Nanobody replacements against an archaeal UPF0033 domain

This site asks a binder to cover greasy and charged surface at once. Its helices present leucine, isoleucine and tryptophan alongside acidic and basic side chains, and its loops offer prolines, a cysteine and an aspartate. Burying the nonpolar groups can help binding, but any charge buried with them needs a partner.

The target is a UPF0033 domain-containing protein from an uncultured archaeon: MDSSPSLRPDKVVDARGIPCPGPLLRLIDEFKNLAAGDIISVYSTDEGVKVDCRAWARKSGNEFLGDFEREGYYEVAVKKIAGEM

The starting binder is a 124-residue nanobody, numbered sequentially along its chain: QVQLQQSGGGLVQAGGSLRLSCAASGRILSFLPAGWFRQAPGKEREFVGGINILGDSTTYADSVRGRFTISRDDAKATVYLQMNSLKPEDTAVYYCATGFLSGSRLRESEVAIWGQGTQVTVSS

Predicted complex (target, then binder):
Amino acid sequence: MDSSPSLRPDKVVDARGIPCPGPLLRLIDEFKNLAAGDIISVYSTDEGVKVDCRAWARKSGNEFLGDFEREGYYEVAVKKIAGEM
Amino acid sequence: QVQLQQSGGGLVQAGGSLRLSCAASGRILSFLPAGWFRQAPGKEREFVGGINILGDSTTYADSVRGRFTISRDDAKATVYLQMNSLKPEDTAVYYCATGFLSGSRLRESEVAIWGQGTQVTVSS
């Protein structure tokens, strides 16, 4: 992370301190408000967010951009491809 | 608010089969990990099994492995527990749940949402 460029998300959802599946549920709720091409990041302290968001992105037809370890939390990013969720 | 609705259950003779179903309002259950717990009279609630979001990984308690199968039907947004070769000790109230049940997460304290429960009674 520290040696890589930062993501430039269009929306950030801060779900730190919330246990799974809470971070995923917040992502889904906000995702419906995004436009195609928008990037959303979720901050979480529960490492399960990495597995859940990757699976959700795949299942929902959206692009999982990655998971990134930050100082004391995880950032997970998903790009909205098309359609309504 | 996500709400889990269960169906199935009832009385069956030992060796028989039953299928339990669990659905949420809307289609949200298709996008959540899910699982099943059960509670026999006078006992603590115990994990039965779980299925991940993609439906390609399942986990089972040793007592049911090989006899019970968890599956999901994304078109119906429904999760199933197929119970075969039933034994009297399988008698319990069965609960569907969602939370930290994706694959390797098997703790009751991490369940976020519970179904209402359904009775399964296996006679000898």

All structures and binding effects here are computed with a model, and none is measured.

At the start, the binder's CDR1 lays I28, F31 and L32 against the target's helices. In CDR2, I53 and L54 rest near target A55, and in CDR3, F100 touches target C20. Target K59 hydrogen-bonds to the backbone of binder S30 and I53 and forms a salt bridge with framework D74, although framework R72 puts a like charge nearby. Every replacement is in the binder, and each trial is compared with the parent sequence, meaning the best design so far.

Trial 1 makes F31I/L32Y in CDR1, and predicted affinity falls. In the parent sequence, F31 lies against target W56, K59, S60 and M85, and L32 against target L25. The variant has no reliable pose. Losing a flat ring at 31 or adding one at 32 could spoil the fit, but the two effects cannot be separated.

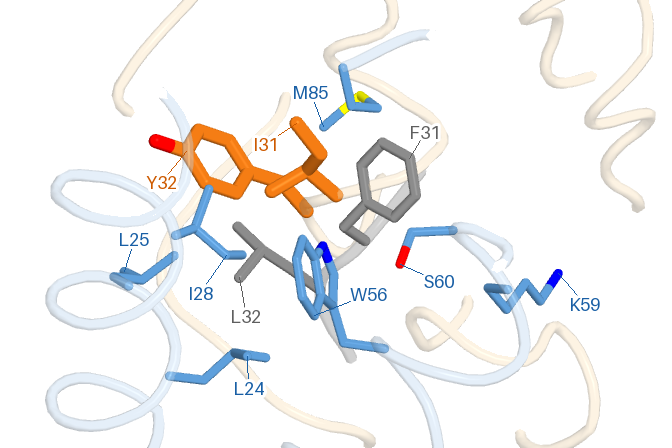
F31I/L32Y near target L25, W56 and K59, with old side chains gray, new ones orange and target residues blue. Throughout, dashed lines are the polar contacts of just the one model drawn; the discussion ignores those that don't recur across predictions.

Trial 2, S30T/F31W/F100N, ranks higher. T30 keeps the backbone hydrogen bond to target K59. The larger ring of W31 still covers target W56, K59 and S60, and trades M85 for target I28. N100 stays against target C20 and adds a hydrogen bond to target D46, which phenylalanine's side chain cannot make. Broader packing and the new polar contact may both contribute. All three replacements enter the parent sequence.

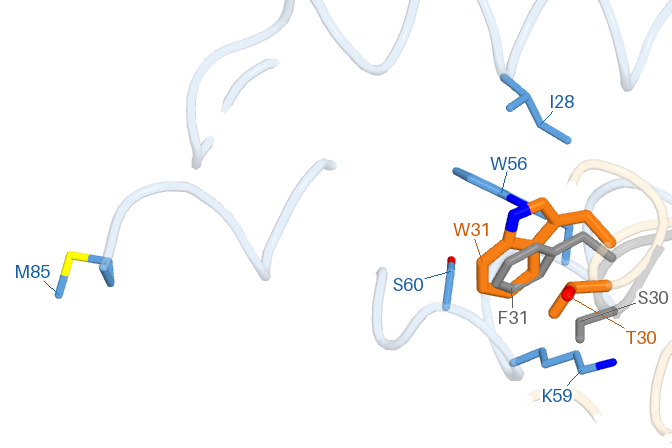
F31W and S30T beside target I28, W56, K59 and S60.

Trial 3 places G99L/N100K/A112W in CDR3, and the modelled interaction gets much weaker. G99 and A112 only graze target C20 and P21 in the parent sequence, while N100 bonds to target D46. The variant cannot be placed with confidence. Lysine could in principle pair with D46, so crowding by leucine or tryptophan is a plausible, though unisolated, cause.

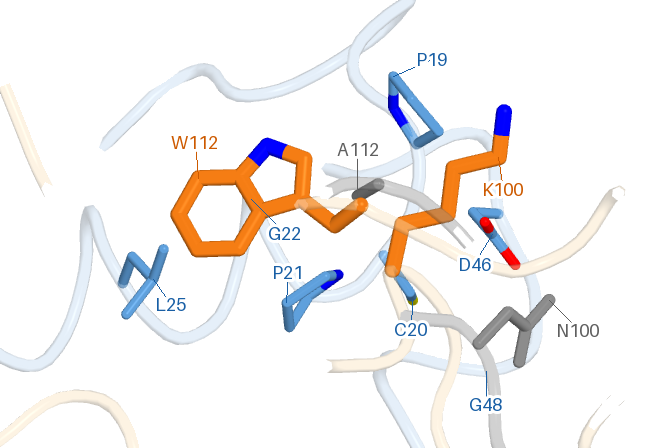
A112W and N100K overlaid on the parent pose, near target C20, P21 and D46.

With T30S/T98S/G99R in trial 4, predicted binding is sharply reduced, and no dependable pose emerges. Serine at 30 already supported the backbone bond to target K59 in the starting design, and T98 only brushes target P21. The most drastic change is a long, charged arginine in place of glycine beside target C20 and P21, which makes it the likeliest suspect.

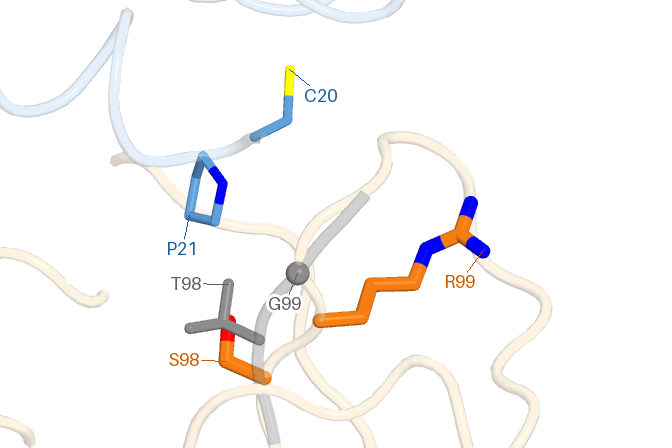
G99R and T98S beside target C20 and P21.

Trial 5, W31L/L32M/L54Q, ranks far lower. The parent sequence has W31 on the patch around target W56, L32 on target P21 and L25, and L54 along target R58 and K59. The new arrangement is uncertain. A smaller side chain at 31, a more flexible one at 32 and a polar one at 54 may each loosen this packing.

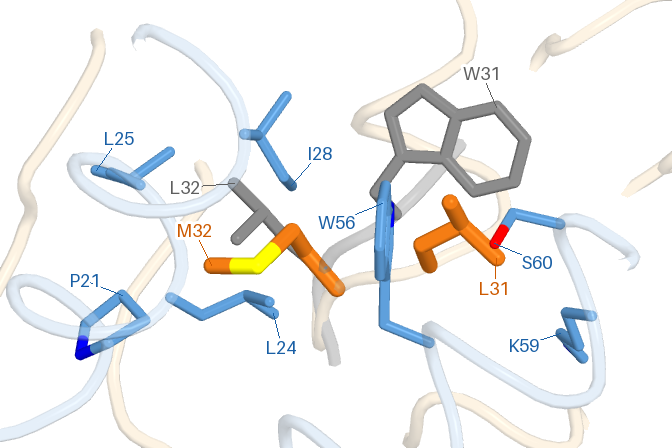
W31L and L32M among target P21, L25, I28 and W56.

Trial 6 makes the single replacement N100R, and predicted affinity rises. Asparagine offers a neutral hydrogen bond to target D46. Arginine keeps the contact with target C20 and forms salt bridges with target D46 and E47. Its reach and positive charge appear well matched to this acidic stretch, and here the gain belongs to one replacement. R100 is carried forward.

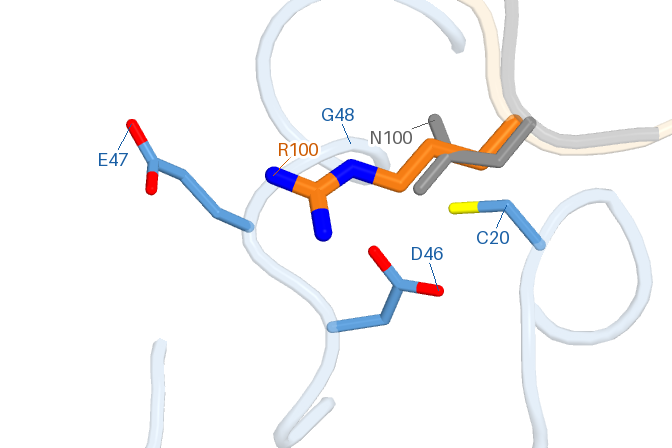
N100R beside target C20, D46, E47 and G48.

In trial 7, I53H/R100F makes the modelled interaction much weaker and leaves the pose unresolved. Phenylalanine cannot keep the salt bridges of R100, while histidine puts a polar ring where I53 fits against target D52 and A55. The starting design does adopt a pose with F100, so that residue alone may not account for the result.

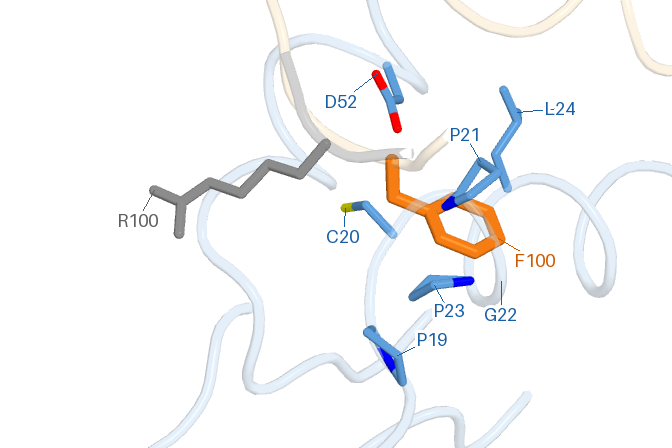
R100F overlaid on the parent pose, with target C20, P21, L24 and D52.

Trial 8 tests T30D alone, and predicted affinity falls steeply, with no trustworthy pose. An acid near target K59 might look attractive, but T30 bonds to that lysine through its backbone, which aspartate also has. The contacts do not explain the loss. One possibility is that the charge disturbs the shape of CDR1.

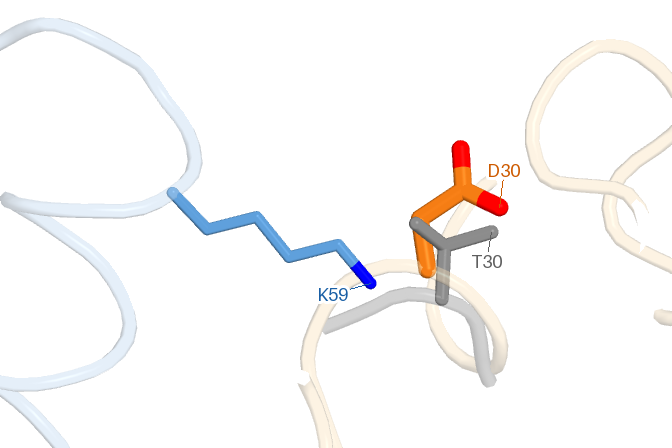
T30D beside target K59.

For I53V/L54I/R100Y in trial 9, predicted binding is greatly reduced. The model finds no convincing placement. The CDR2 replacements stay nonpolar but reshape the side chains that meet target D52, A55, R58 and K59. Tyrosine also removes the charge that pairs with target D46 and E47, so both shape and charge may be involved.

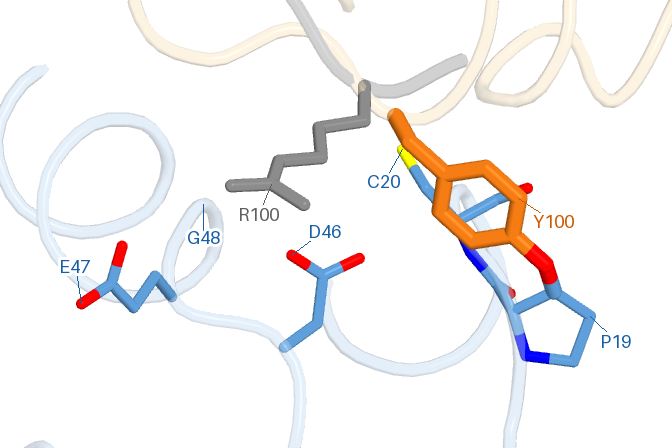
R100Y near target C20, D46 and E47.

Trial 10 combines I28T/L54Y/A112R and ranks far lower. Binder I28 lies against target L25 and I28, whereas the smaller, polar T28 merely skims L25. Y54 keeps leucine's contacts with target R58 and K59. R112 gains packing on target P19 and P21 and a hydrogen bond to the C20 backbone. Elsewhere, I53 shifts its packing from target D52 to K59, and R100 loses target C20 and its bridge to E47. The new contacts apparently fail to repay the lost ones.

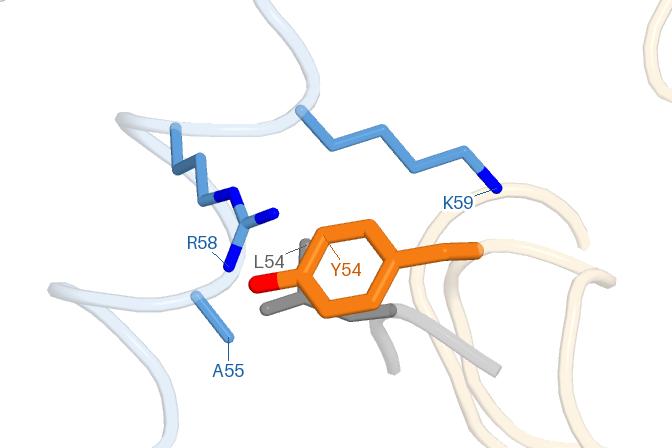
L54Y beside target A55, R58 and K59.

Trial 11 makes only G99N, and the modelled interaction gets much weaker. G99 has little contact with target C20 and P21, yet the variant has no well-defined pose. Glycine may be needed because space is tight, or because CDR3 uses a backbone conformation that other residues adopt poorly.

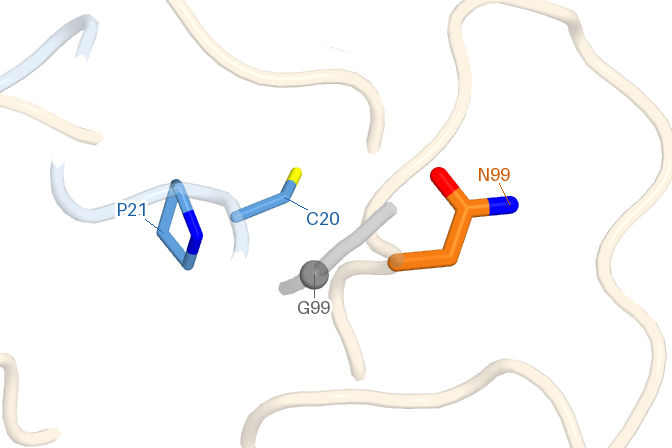
G99N beside target C20 and P21.

With E110S/A112N in trial 12, predicted binding is improved. E110 only grazes target C20, and S110 has no lasting target contact. N112 goes beyond alanine's light touch, packing against target P19 and hydrogen-bonding to the C20 backbone. Binder I113 now meets target P21, and R100 moves from target C20 to G48, bridging to D46 but no longer to E47. A small amide seems to suit the exposed backbone, though removing the glutamate may also help. Both replacements join the parent sequence.

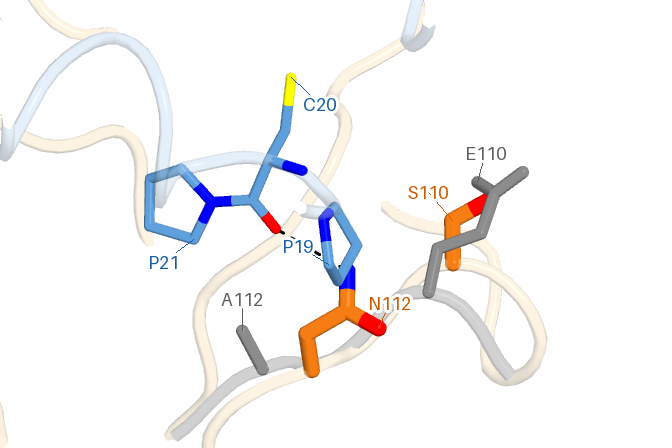
A112N and E110S beside target P19, C20 and P21.

Trial 13 makes T30V, and predicted binding is essentially unchanged. Valine has nearly the shape of threonine and preserves the backbone bond to target K59, which suggests that the hydroxyl is dispensable. The parent sequence keeps T30.

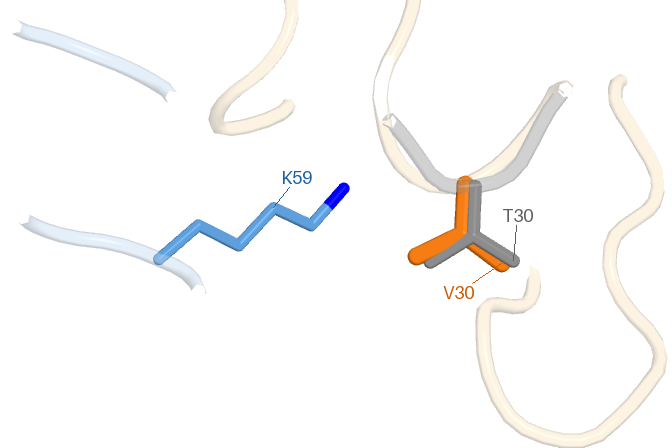
T30V beside target K59.

Trial 14 repeats T30D on the current parent sequence, and the variant ranks far lower. No credible pose replaces the one in which T30 bonds to target K59. Since serine, threonine and valine all support that bond, the difficulty probably lies with the carboxylate.

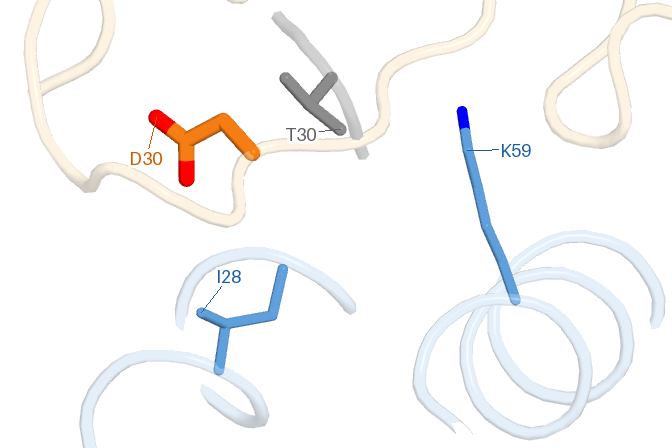
T30D overlaid on the parent pose, near target I28 and K59.

In trial 15, I53F/G99S, predicted affinity drops sharply and the binder's position is uncertain. A phenyl ring may be too large for the space I53 fills against target D52 and A55. Serine also displaces the glycine beside target C20 and P21, so either replacement could be responsible.

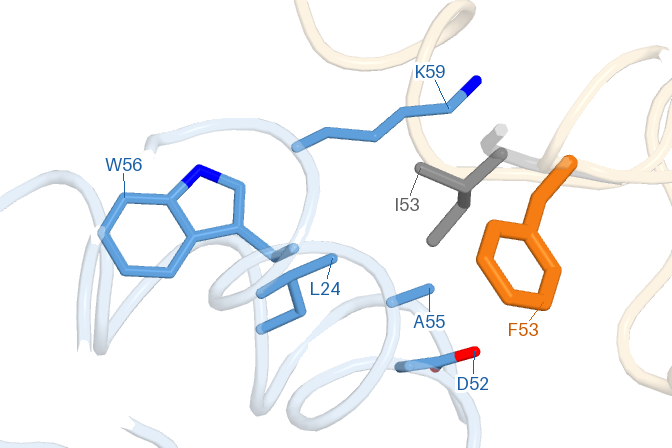
I53F among target D52, A55, W56 and K59.

Trial 16 isolates G99Y, and predicted binding is strongly reduced. Tyrosine could in principle stack on target P21, which glycine hardly touches, but no secure pose appears. As with asparagine, the loop seems unable to accommodate a side chain here.

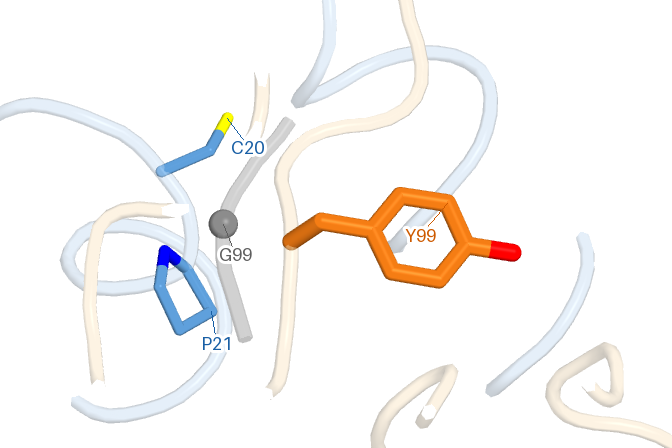
G99Y beside target C20 and P21.

Trial 17, L32K/L54N/R100I, gives a much weaker modelled interaction, without a reliable pose. Lysine brings charge to the nonpolar contact with target P21 and L25. Asparagine replaces leucine's packing surface along target R58 and K59, and isoleucine cannot bridge to target D46. Any of these mismatches could contribute.

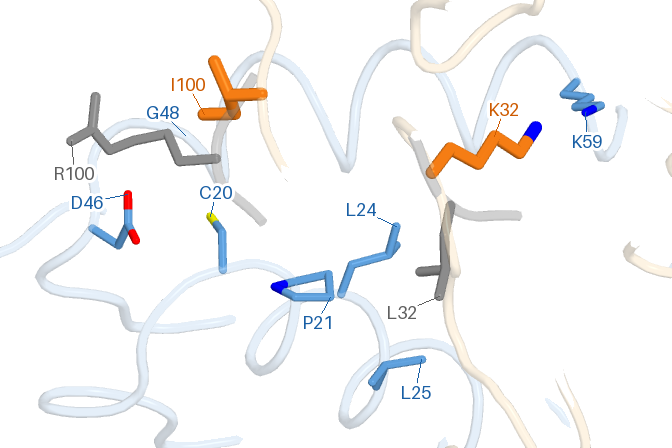
R100I and L32K overlaid on the parent pose, with target P21, L25, D46 and G48.

For I53V/L54T/R100K in trial 18, predicted affinity falls a long way. V53 keeps target A55 and the backbone bond to K59, but trades packing on D52 for K59. T54 loses its hold on target R58 and K59. K100 still bridges to target D46 but leaves G48. Binder I28 also loses target I28, and T98 loses target P21. Keeping these polar links is apparently not enough when the surrounding packing thins.

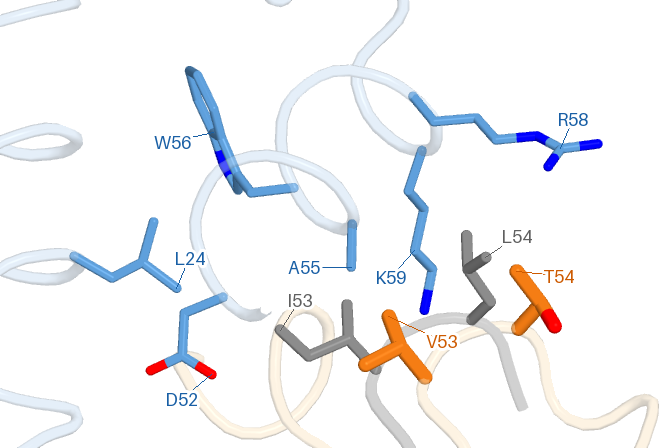
I53V and L54T near target D52, A55, R58 and K59.

Trial 19, W31F/G99D, ranks far lower and yields no firm pose. Phenylalanine offers less surface than W31 to target I28, W56, K59 and S60, but the starting design accommodates it. Aspartate beside target C20 and P21 is the likelier cause, given the other results at position 99.

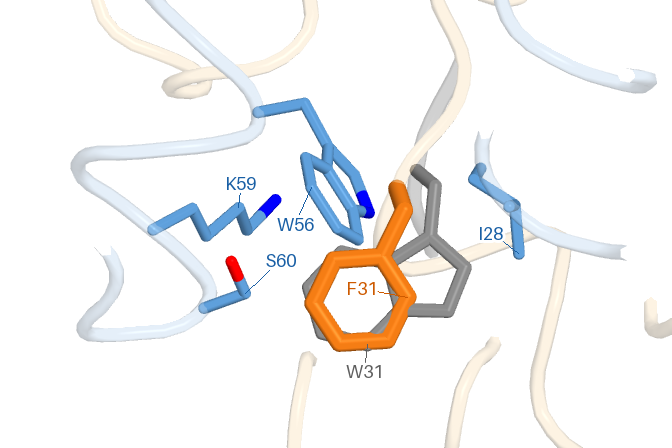
W31F beside target I28, W56, K59 and S60.

The best design overall comes from trial 12 and differs from the start by S30T/F31W/F100R/E110S/A112N: QVQLQQSGGGLVQAGGSLRLSCAASGRILTWLPAGWFRQAPGKEREFVGGINILGDSTTYADSVRGRFTISRDDAKATVYLQMNSLKPEDTAVYYCATGRLSGSRLRESSVNIWGQGTQVTVSS

It ranks far higher than the starting nanobody, and its predicted interface is moderately confident.

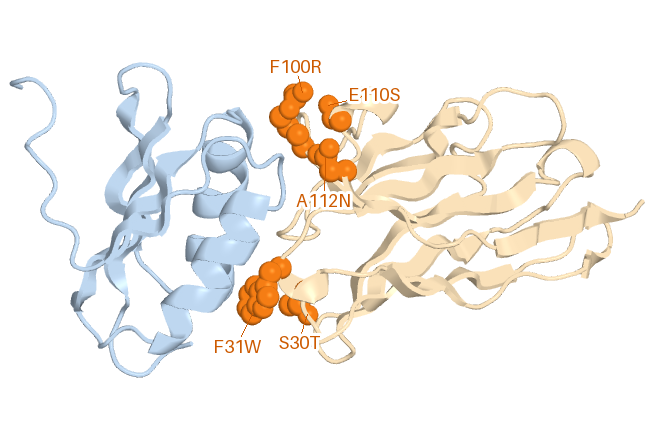
The whole final complex, with the target pale blue, the binder pale orange and side chains that differ from the start as orange spheres.

The predictions favor a binder with nonpolar packing on the helices and polar partners for the loops. On the helical side, that means a large aromatic at binder 31 against target W56, and aliphatic side chains at 28 and 32 around target L25. It also means isoleucine at 53 and leucine at 54 along target D52 to K59, although most of this evidence comes from combined replacements. Target K59 is held by the backbone at binder 30 and 53 and by D74, and a small neutral residue serves at 30.

On the loop side, the predictions favor arginine at binder 100 for target D46. They also favor asparagine at 112 for the target C20 backbone, tested together with serine at 110, while binder T98 and I113 cover target P21. They disfavor aspartate at 30 and every replacement tried for glycine 99, and designs that shrink the packing residues or make them polar also rank lower.